Designing a minibinder for a DUF3055 family protein

How does a small protein cover a surface that is partly oily and partly polar? This site, on a DUF3055 family protein from Radiobacillus, is built of strands and loops that mix hydrocarbon side chains with charges and backbone groups. Burying the former is favorable, while burying the latter is costly unless they find partners.

The target sequence, possibly one domain of the protein: MEANEMGKSFLEDKHIQIPARKVSFKGKYYRYDLLVVEEKEEDGNRIVLDLNGNRFTHMKLEDVEKEGFLEHALQLTEIEAEDIKPFLREILS

The starting binder, 84 residues long: SSEEISAALAPLIKLASYLNVNGDKIQSRIMRLVKEVLDLIEEEEGEGGLELTVNVTYSDKDSPEEKAEKFLDAFEEALERRRQ

Backbone model:
């Protein structure tokens, strides 16, 4: 179903302009819970919110591979950053 | 797959998209409110969704950070009114 809610005839319209995805997964070492929001105005950009931490960041797929990016942006250890990368690659594809 | 997000959460996400990640204090405040809204959505399932009226006035002189703080203050007030 398309996430775009068009009519004002809906009694409750929870869809916003930017689709969001709440994902939980278990990496090799830890569990991660993220809220991922698409930014329509900035091609390919997402906002990734770390629901277990206290940080969020703007992120494109290409940022995931930048050395030190995840660690700095989400205040993750190197182990956590490597743990989360495969899932972020899939989520941001 | 994408998940539908509450209309009440949309303004916080929009603010997050506007802010540079360097605003640690504001970022932490946004994260706390996002988690509160998500919890509230879970608690009030079926009550016509979570709708908030956020009233805020900006000045042309307000920095992006000042605008964010004013909005977050108004958002918290709207949440408080909702819970009463």
């Amino acid at each position: 179903m398309e996430a775009n809610e068009m009519g004002k005839s809906f009694l409750e319209d929870k869809h916003i302009q930017i689709p969001a995805r709440k994902v939980s997964f278990k990496g090799k070492y830890y569990r991660y819970d993220l809220l991922v929001v698409e930014e329509k105005e900035e091609d390919g950009n997402r906002i990734v919110l770390d629901l277990n931490g206290n940080r969020f960041t703007h992120m494109k797929l290409e940022d995931v591979e930048k050395e030190g990016f995840l660690e700095h942006a989400l205040q993750l250890t190197e182990i956590e950053a490597e743990d989360i990368k495969p899932f972020l690659r899939e989520i941001l594809s | 797959s994408s998940e539908e997000i509450s209309a009440a959460l949309a303004p916080l996400i929009k603010l997050a998209s506007y802010l540079n990640v360097n605003g640690d204090k504001i970022q932490s405040r946004i994260m706390r409110l996002v988690k509160e809204v998500l919890d509230l959505i879970e608690e009030e399932e079926g009550e016509g969704g979570l709708e908030l009226t956020v009233n805020v006035t900006y000045s042309d002189k307000d920095s992006p950070e000042e605008k964010a703080e004013k909005f977050l203050d108004a958002f918290e007030e709207a949440l408080e009114r909702r819970r009463q």

All structures and outcomes here are computed predictions, and none is measured. The binder meets the target through its N-terminal loop, two helices and the loop between them. Each trial makes replacements in the reference, meaning the best design so far.

Trial 1. Q: What would you expect from Ile5Asn, Ala7His, Gln27Leu and Lys35Thr? A: Expect much weaker predicted binding. In the reference, Gln27 hydrogen-bonds to the target's Arg55 and the backbone of Phe56, which a leucine side chain cannot do. Ile5 rests on target Ala20, and Lys35 bonds to the backbone of target Leu51 and Gly53. The variant has no reliable placement, so any of these could matter.

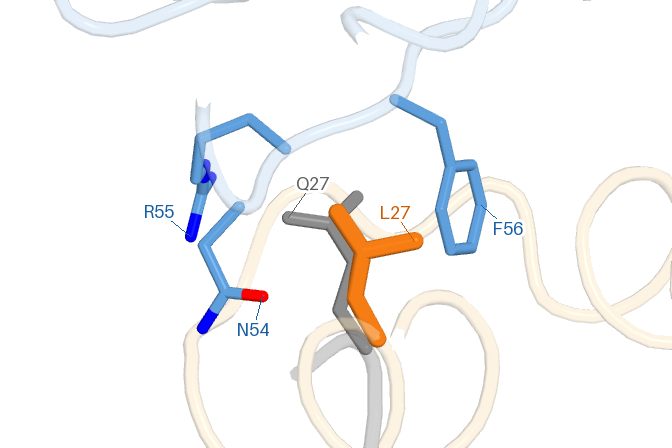
Gln27Leu, overlaid on the reference pose by target Arg55 and Phe56, with the old side chain gray, the new one orange and target residues blue. These views use one predicted model apiece and draw its polar contacts as dashes; the discussion ignores those that don't recur across predictions.

Trial 2. Q: How would binding shift with Glu3Pro, Leu9Tyr, Leu19Val and Met31Lys? A: It is predicted to weaken sharply. No dependable complex emerges. Met31 normally lies against the target's Leu49, Leu51, Asn54, Arg55 and Phe56, plausibly a poor home for lysine's charge. Proline also lacks an amide hydrogen, which could disturb the backbone pairing of Glu3 with target Ala20.

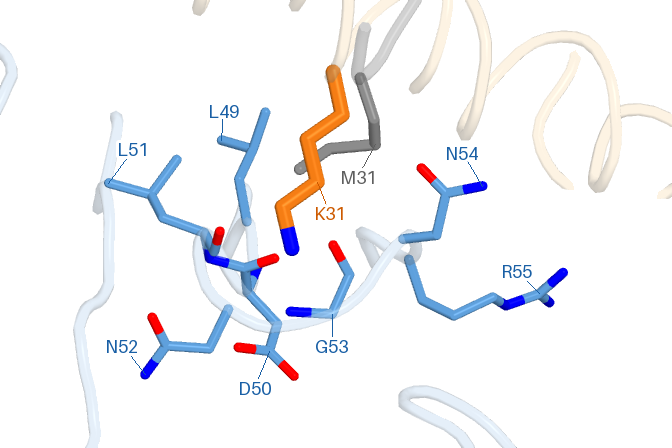
Met31Lys, overlaid on the reference pose by target Leu49, Leu51 and Arg55.

Trial 3. Q: What are Ser1Ala, Ser6Arg, Val21Ile and Gln27Arg likely to do to binding? A: Likely diminish it, the prediction says. Neither serine holds a lasting contact, and Val21 only grazes the target. Arginine at 27 would bring positive charge beside target Arg55, a possible cause, though the variant's placement is too uncertain to tell.

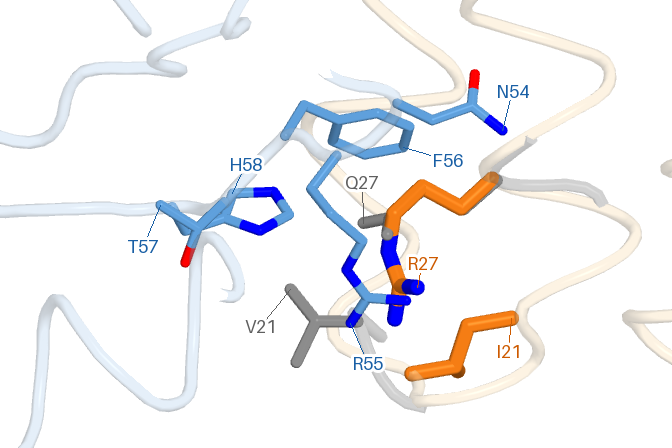
Gln27Arg and Val21Ile, overlaid on the reference pose by target Arg55, Phe56 and His58.

Trial 4. Q: What would you expect from Glu4Ser, Ile5Leu, Gln27Val and Lys35Glu? A: Expect far weaker computed binding. Valine cannot supply Gln27's hydrogen bonds, and glutamate cannot donate to backbone carbonyls as Lys35 presumably does. With no trustworthy pose, these remain inferences.

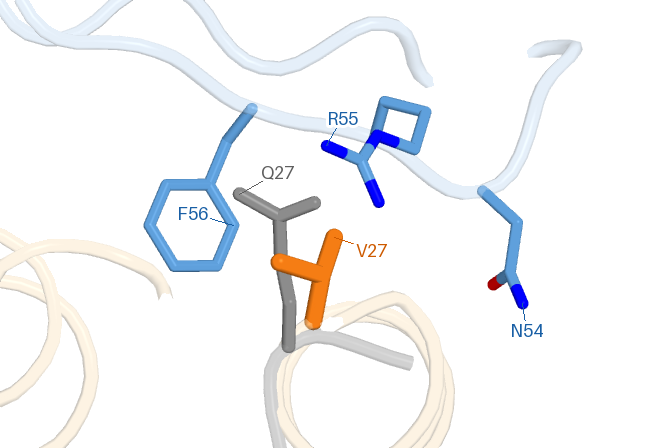
Gln27Val, overlaid on the reference pose by target Asn54, Arg55 and Phe56.

Trial 5. Q: How would binding shift with Leu9Phe, Leu19Gln, Gln27Met and Gly48Glu? A: It would probably weaken greatly, by the modelling. Methionine has roughly glutamine's reach without its amide, so size alone may not suffice beside target Arg55 and Phe56. But the complex is unresolved, and Leu9, which brushes target Leu35, also gains bulk.

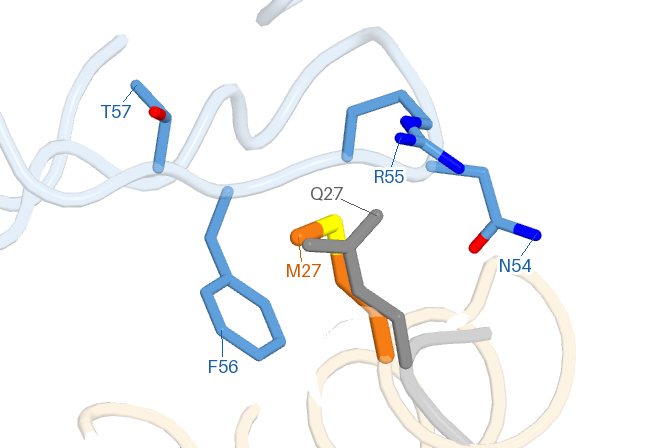
Gln27Met, overlaid on the reference pose by target Arg55 and Phe56.

Trial 6. Q: What are Glu4Thr, Ser6Glu, Ile13Lys and Gln27Asn likely to do? A: Likely diminish predicted binding severely. Again no pose is credible. Ile13 sits on the target's Val37 and Leu49, where a charge should be unwelcome. Asparagine keeps the amide at 27 but is a carbon shorter and may fall short of its partners.

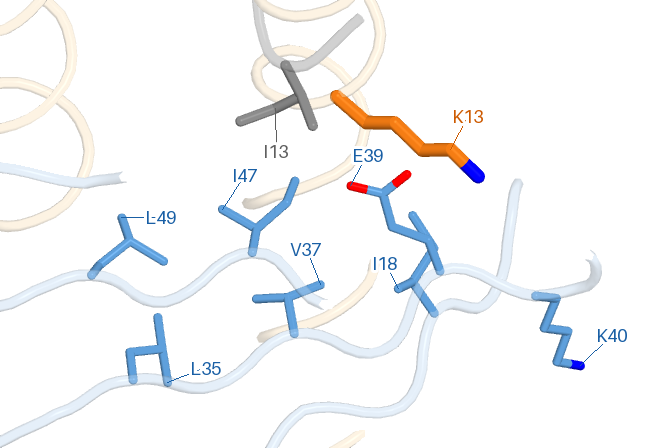
Ile13Lys with target Val37 and Leu49.

Trial 7. Q: What would you expect from Asp24Glu, Leu50Val and Thr53Asp? A: Expect roughly unchanged predicted binding. The pose moves, but Glu24 keeps aspartate's salt bridge to target Arg55 and adds a hydrogen bond to target Gln75, with no evident benefit. Binder positions 50 and 53 stay clear of the target. The starting design remains the reference.

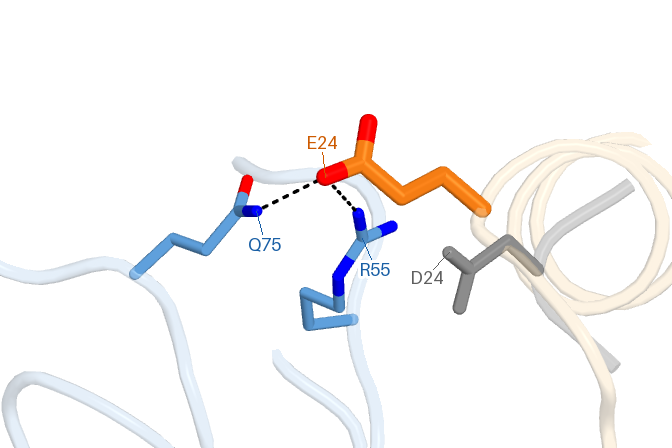
Asp24Glu with target Arg55 and Gln75, the old binder overlaid on the new pose.

Trial 8. Q: How would binding shift with Ser2Met, Glu4Tyr, Ser6Pro and Ser17Ala? A: It is predicted to strengthen greatly. The binder repositions. Met2 lies against target Lys22, and Tyr4 covers target Gln17, Ile18 and Pro19, where the old residues made little or no contact. Unchanged Ile5 gains a backbone hydrogen bond to target Ile18 and packs on it and Val37. Pro6 has no lasting contact, and Ala17 gives up serine's hydrogen bond to target His58. A better seated N-terminal loop probably explains the gain, though no replacement is isolated. This becomes the reference.

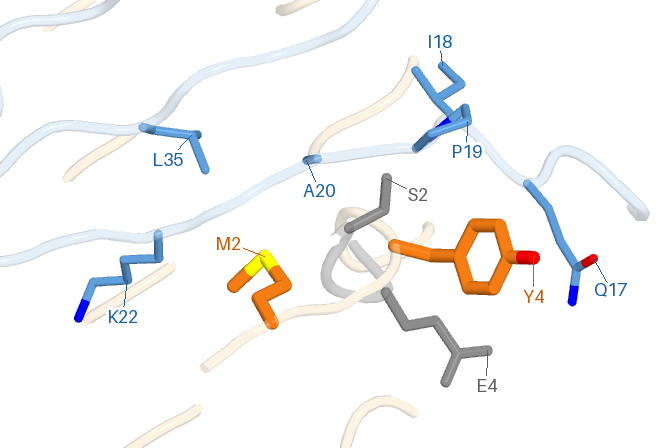
Glu4Tyr and Ser2Met with target Gln17, Ile18, Pro19 and Lys22, the old binder overlaid on the new pose.

Trial 9. Q: What are Met2Lys, Ala17Leu, Asp24Lys and Ser28Asn likely to do? A: Likely diminish computed binding. New contacts do form: Lys2 pairs with target Glu38, Leu17 presses on target Glu39 and Ile47, and Asn28 bonds to target Arg55. However, Lys24 turns a salt bridge with Arg55 into a meeting of like charges, Gln27 loses its bond to that arginine, and Ile5 leaves target Val37. Those lost contacts may outweigh the additions.

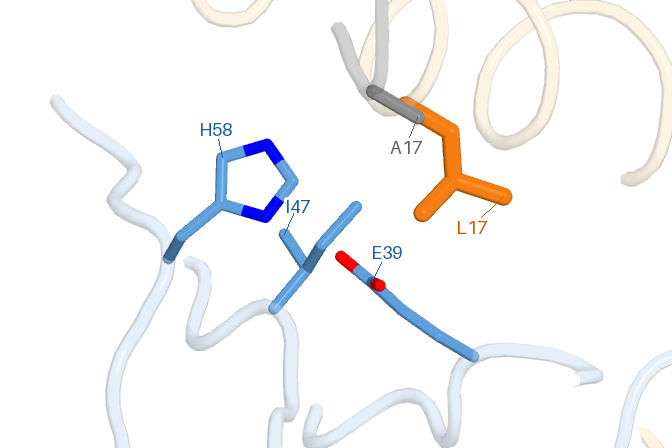
Ala17Leu with target Glu39, Ile47 and His58.

Trial 10. Q: What would you expect from Ala8Pro, Asp24Glu and Glu51Asp? A: Expect stronger predicted binding. Pro8 and Asp51 make no steady contact, and Glu24 merely skims target Arg55, giving up the salt bridge. Binder Lys14 now packs on target Ile18. Proline might stiffen the first helix's start, but the contacts do not really explain the gain. These replacements join the reference.

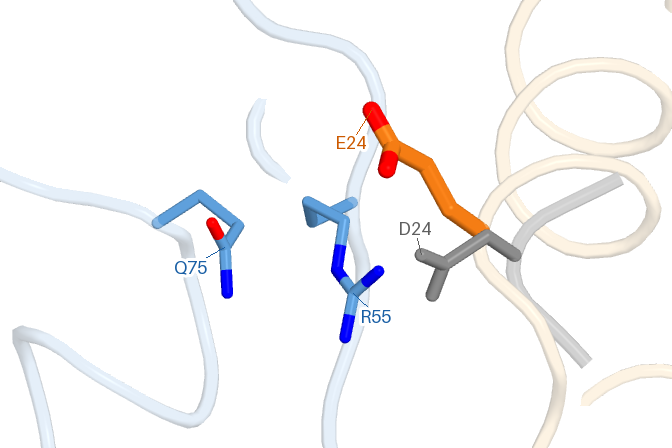
Asp24Glu with target Arg55 and Gln75.

Trial 11. Q: How would binding shift with Lys14Arg, Gly23Ser and Thr53Asp? A: It would probably hold steady in the model. Arg14 leans on target Ile18 as lysine does, suggesting that either long side chain serves, and the other two stay off the interface. Glu24 gains a bond to target Gln75, while Leu19 loses a backbone hydrogen bond with target His58. The reference stands.

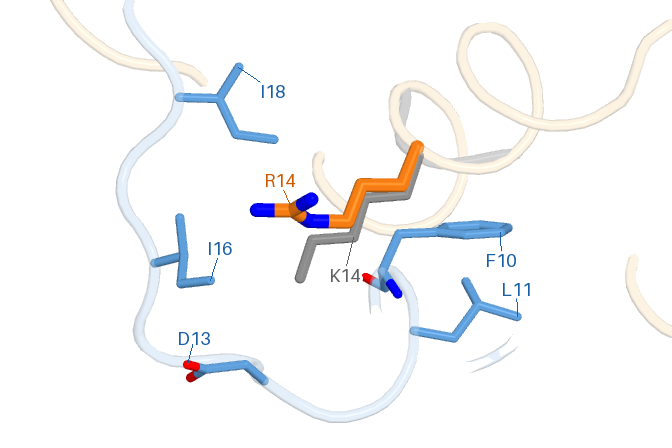
Lys14Arg with target Ile16 and Ile18, the old binder overlaid on the new pose.

Trial 12. Q: What are Ile13Glu, Leu19Asn and Asn20Gln likely to do? A: Likely diminish predicted binding drastically. Glu13 leaves the target's Val37 and Leu49 and ends up near its like-charged Glu39 and Glu41. Asn19 and Gln20 touch target Phe56 and His58, but the binder shifts, and Met2, Ile5 and Lys14 all lose packing. Removing a hydrophobic anchor is the likeliest cause.

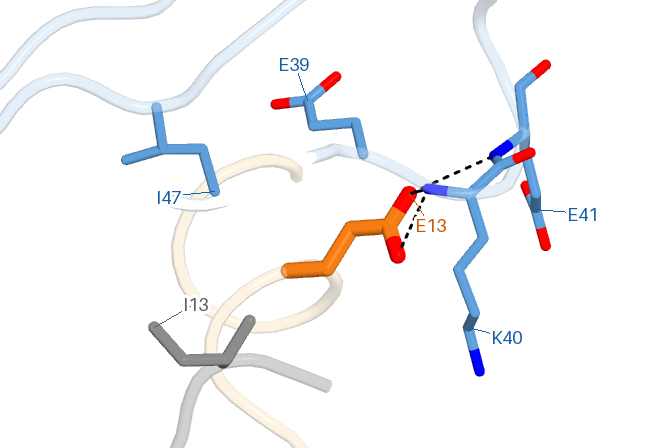
Ile13Glu with target Glu39, Lys40 and Glu41, the old binder overlaid on the new pose.

Trial 13. Q: What would you expect from Ile13Val, Lys14Gln, Ala16Tyr and Leu19Lys? A: Expect much weaker modelled binding. The smaller Val13 touches target Ile47 instead of Val37 and Leu49. Tyr16 spreads over target Phe56, Thr57 and His58, but the backbone bonds from binder positions 16 and 19 to His58 disappear. Gln14 still meets target Ile18. A poorer fit along the first helix seems plausible.

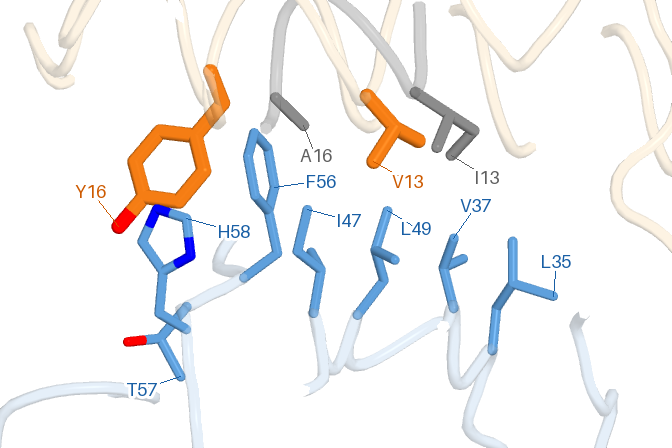
Ile13Val and Ala16Tyr with target Val37, Leu49, Phe56 and His58.

Trial 14. Q: How would binding shift with Ile5Met, Ala17Tyr, Ile30Leu and Lys35His? A: It is predicted to fall steeply. The variant finds no convincing pose. Ile5 fits among the target's Ile18, Ala20, Leu35 and Val37, where unbranched methionine may sit poorly. Tyrosine could crowd position 17, and histidine lacks Lys35's reach.

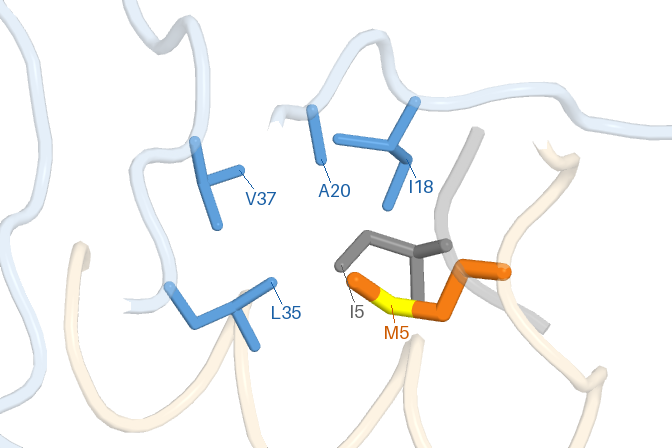
Ile5Met, overlaid on the reference pose by target Ile18, Ala20, Leu35 and Val37.

Trial 15. Q: What are Glu3Gln, Tyr4His and Ile30Leu likely to do? A: Likely nothing to predicted binding. Gln3 keeps the backbone pairing with target Ala20. His4 lays its ring on target Gln17 and Ile18, where tyrosine covers Gln17 and Pro19. Leu30 still meets target Phe56, so it is an unlikely culprit in trial 14. The reference stays.

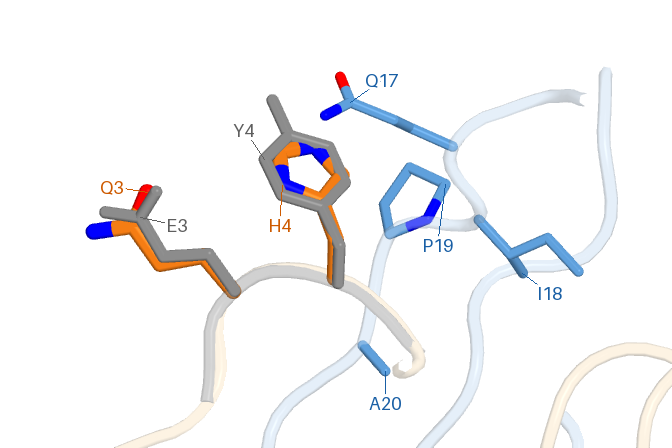
Tyr4His and Glu3Gln with target Gln17, Ile18, Pro19 and Ala20, the old binder overlaid on the new pose.

Trial 16. Q: What would you expect from Leu9Tyr, Met31Trp and Lys35Gln? A: Expect far weaker computed binding. Rigid tryptophan may not fit where flexible Met31 nestles against the target between Leu49 and Phe56. Gln35 is shorter than lysine and uncharged, and Tyr9 adds bulk. Without a believable pose, the blame cannot be divided.

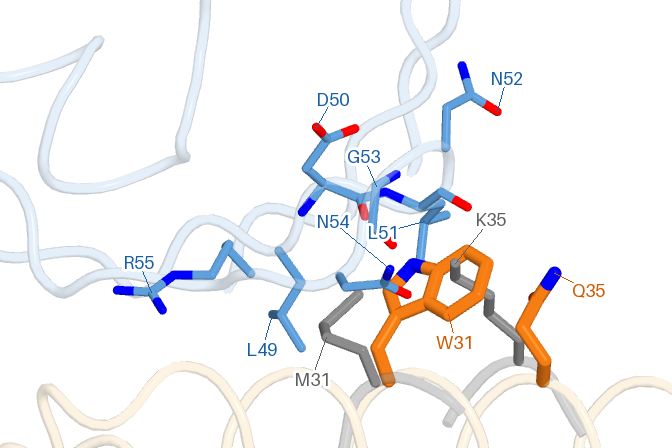
Met31Trp and Lys35Gln, overlaid on the reference pose by target Leu49, Leu51, Gly53 and Arg55.

Trial 17. Q: How would binding shift with Glu3Ala, Leu19Ile, Asn22Ala and Glu24Arg? A: It is predicted to stay about level. Ala3 retains the backbone bond to target Ala20, while Ile19 drops the one to target His58 at no apparent cost. Arg24 only grazes target Arg55, so positive charge here is tolerable and probably does not explain trial 9 alone. Nothing is carried forward.

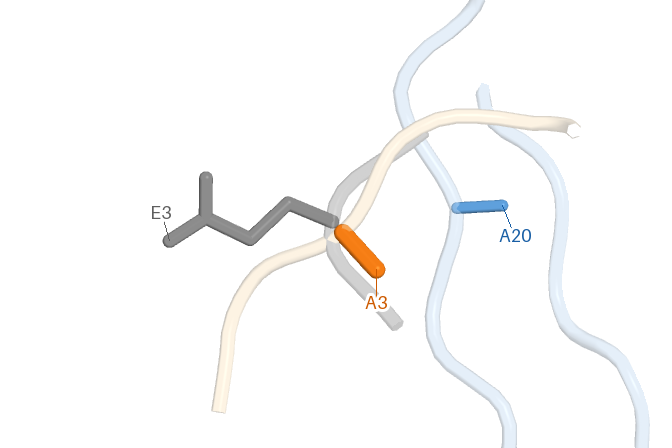
Glu3Ala with target Ala20.

Trial 18. Q: What are Glu3Arg, Ile13Met and Lys35Glu likely to do? A: Likely diminish predicted binding greatly. Arg3 keeps the backbone pairing, and Met13 still covers target Val37 and Leu49, although Ile5 slips off Val37. The clearest loss is at Glu35, which gives up lysine's bonds to the backbone of target Leu51 and Gly53. A carboxylate cannot donate hydrogen bonds, making it the leading suspect, though Met13 may contribute.

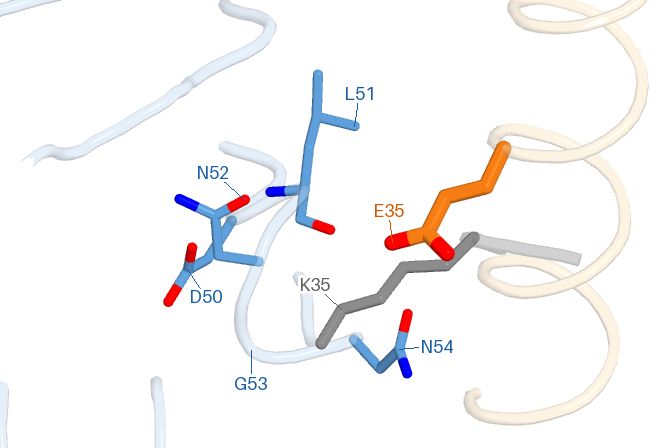
Lys35Glu with target Leu51, Asn52, Gly53 and Asn54.

The best design is the reference from trial 10, carrying Ser2Met, Glu4Tyr, Ser6Pro, Ala8Pro, Ser17Ala, Asp24Glu and Glu51Asp. It is predicted to bind far better than the start, with a confidently modelled interface.

Its sequence: SMEYIPAPLAPLIKLAAYLNVNGEKIQSRIMRLVKEVLDLIEEEEGEGGLDLTVNVTYSDKDSPEEKAEKFLDAFEEALERRRQ

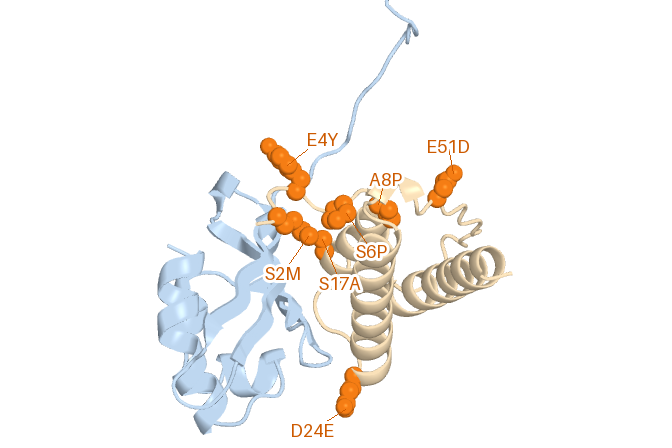
The final complex, with the target pale blue, the binder pale orange and side chains that differ from the start as orange spheres.

What does this target want? Since replacements always come in groups, each preference is an inference. The predictions favor an N-terminal loop that pairs its backbone with target Ile18 and Ala20, with methionine at binder position 2, a ring at 4 and isoleucine at 5. In the first helix, they favor Ile13 over target Val37 and Leu49, and small residues at 16 and 17. In the second, they favor Gln27's amide beside target Arg55 and Phe56, an aliphatic side chain at 30, flexible Met31, and Lys35 reaching the backbone of target Leu51 and Gly53.

Binder positions 3 and 24 accept varied side chains, and 14 takes lysine or arginine. The predictions argue against charge at 13 or 31, an acid at 35, and aromatic bulk at 9, 16, 17 or 31. Even similar-looking replacements deserve caution at 5, 13, 27, 31 and 35, since every variant that alters one of these is predicted to bind more weakly.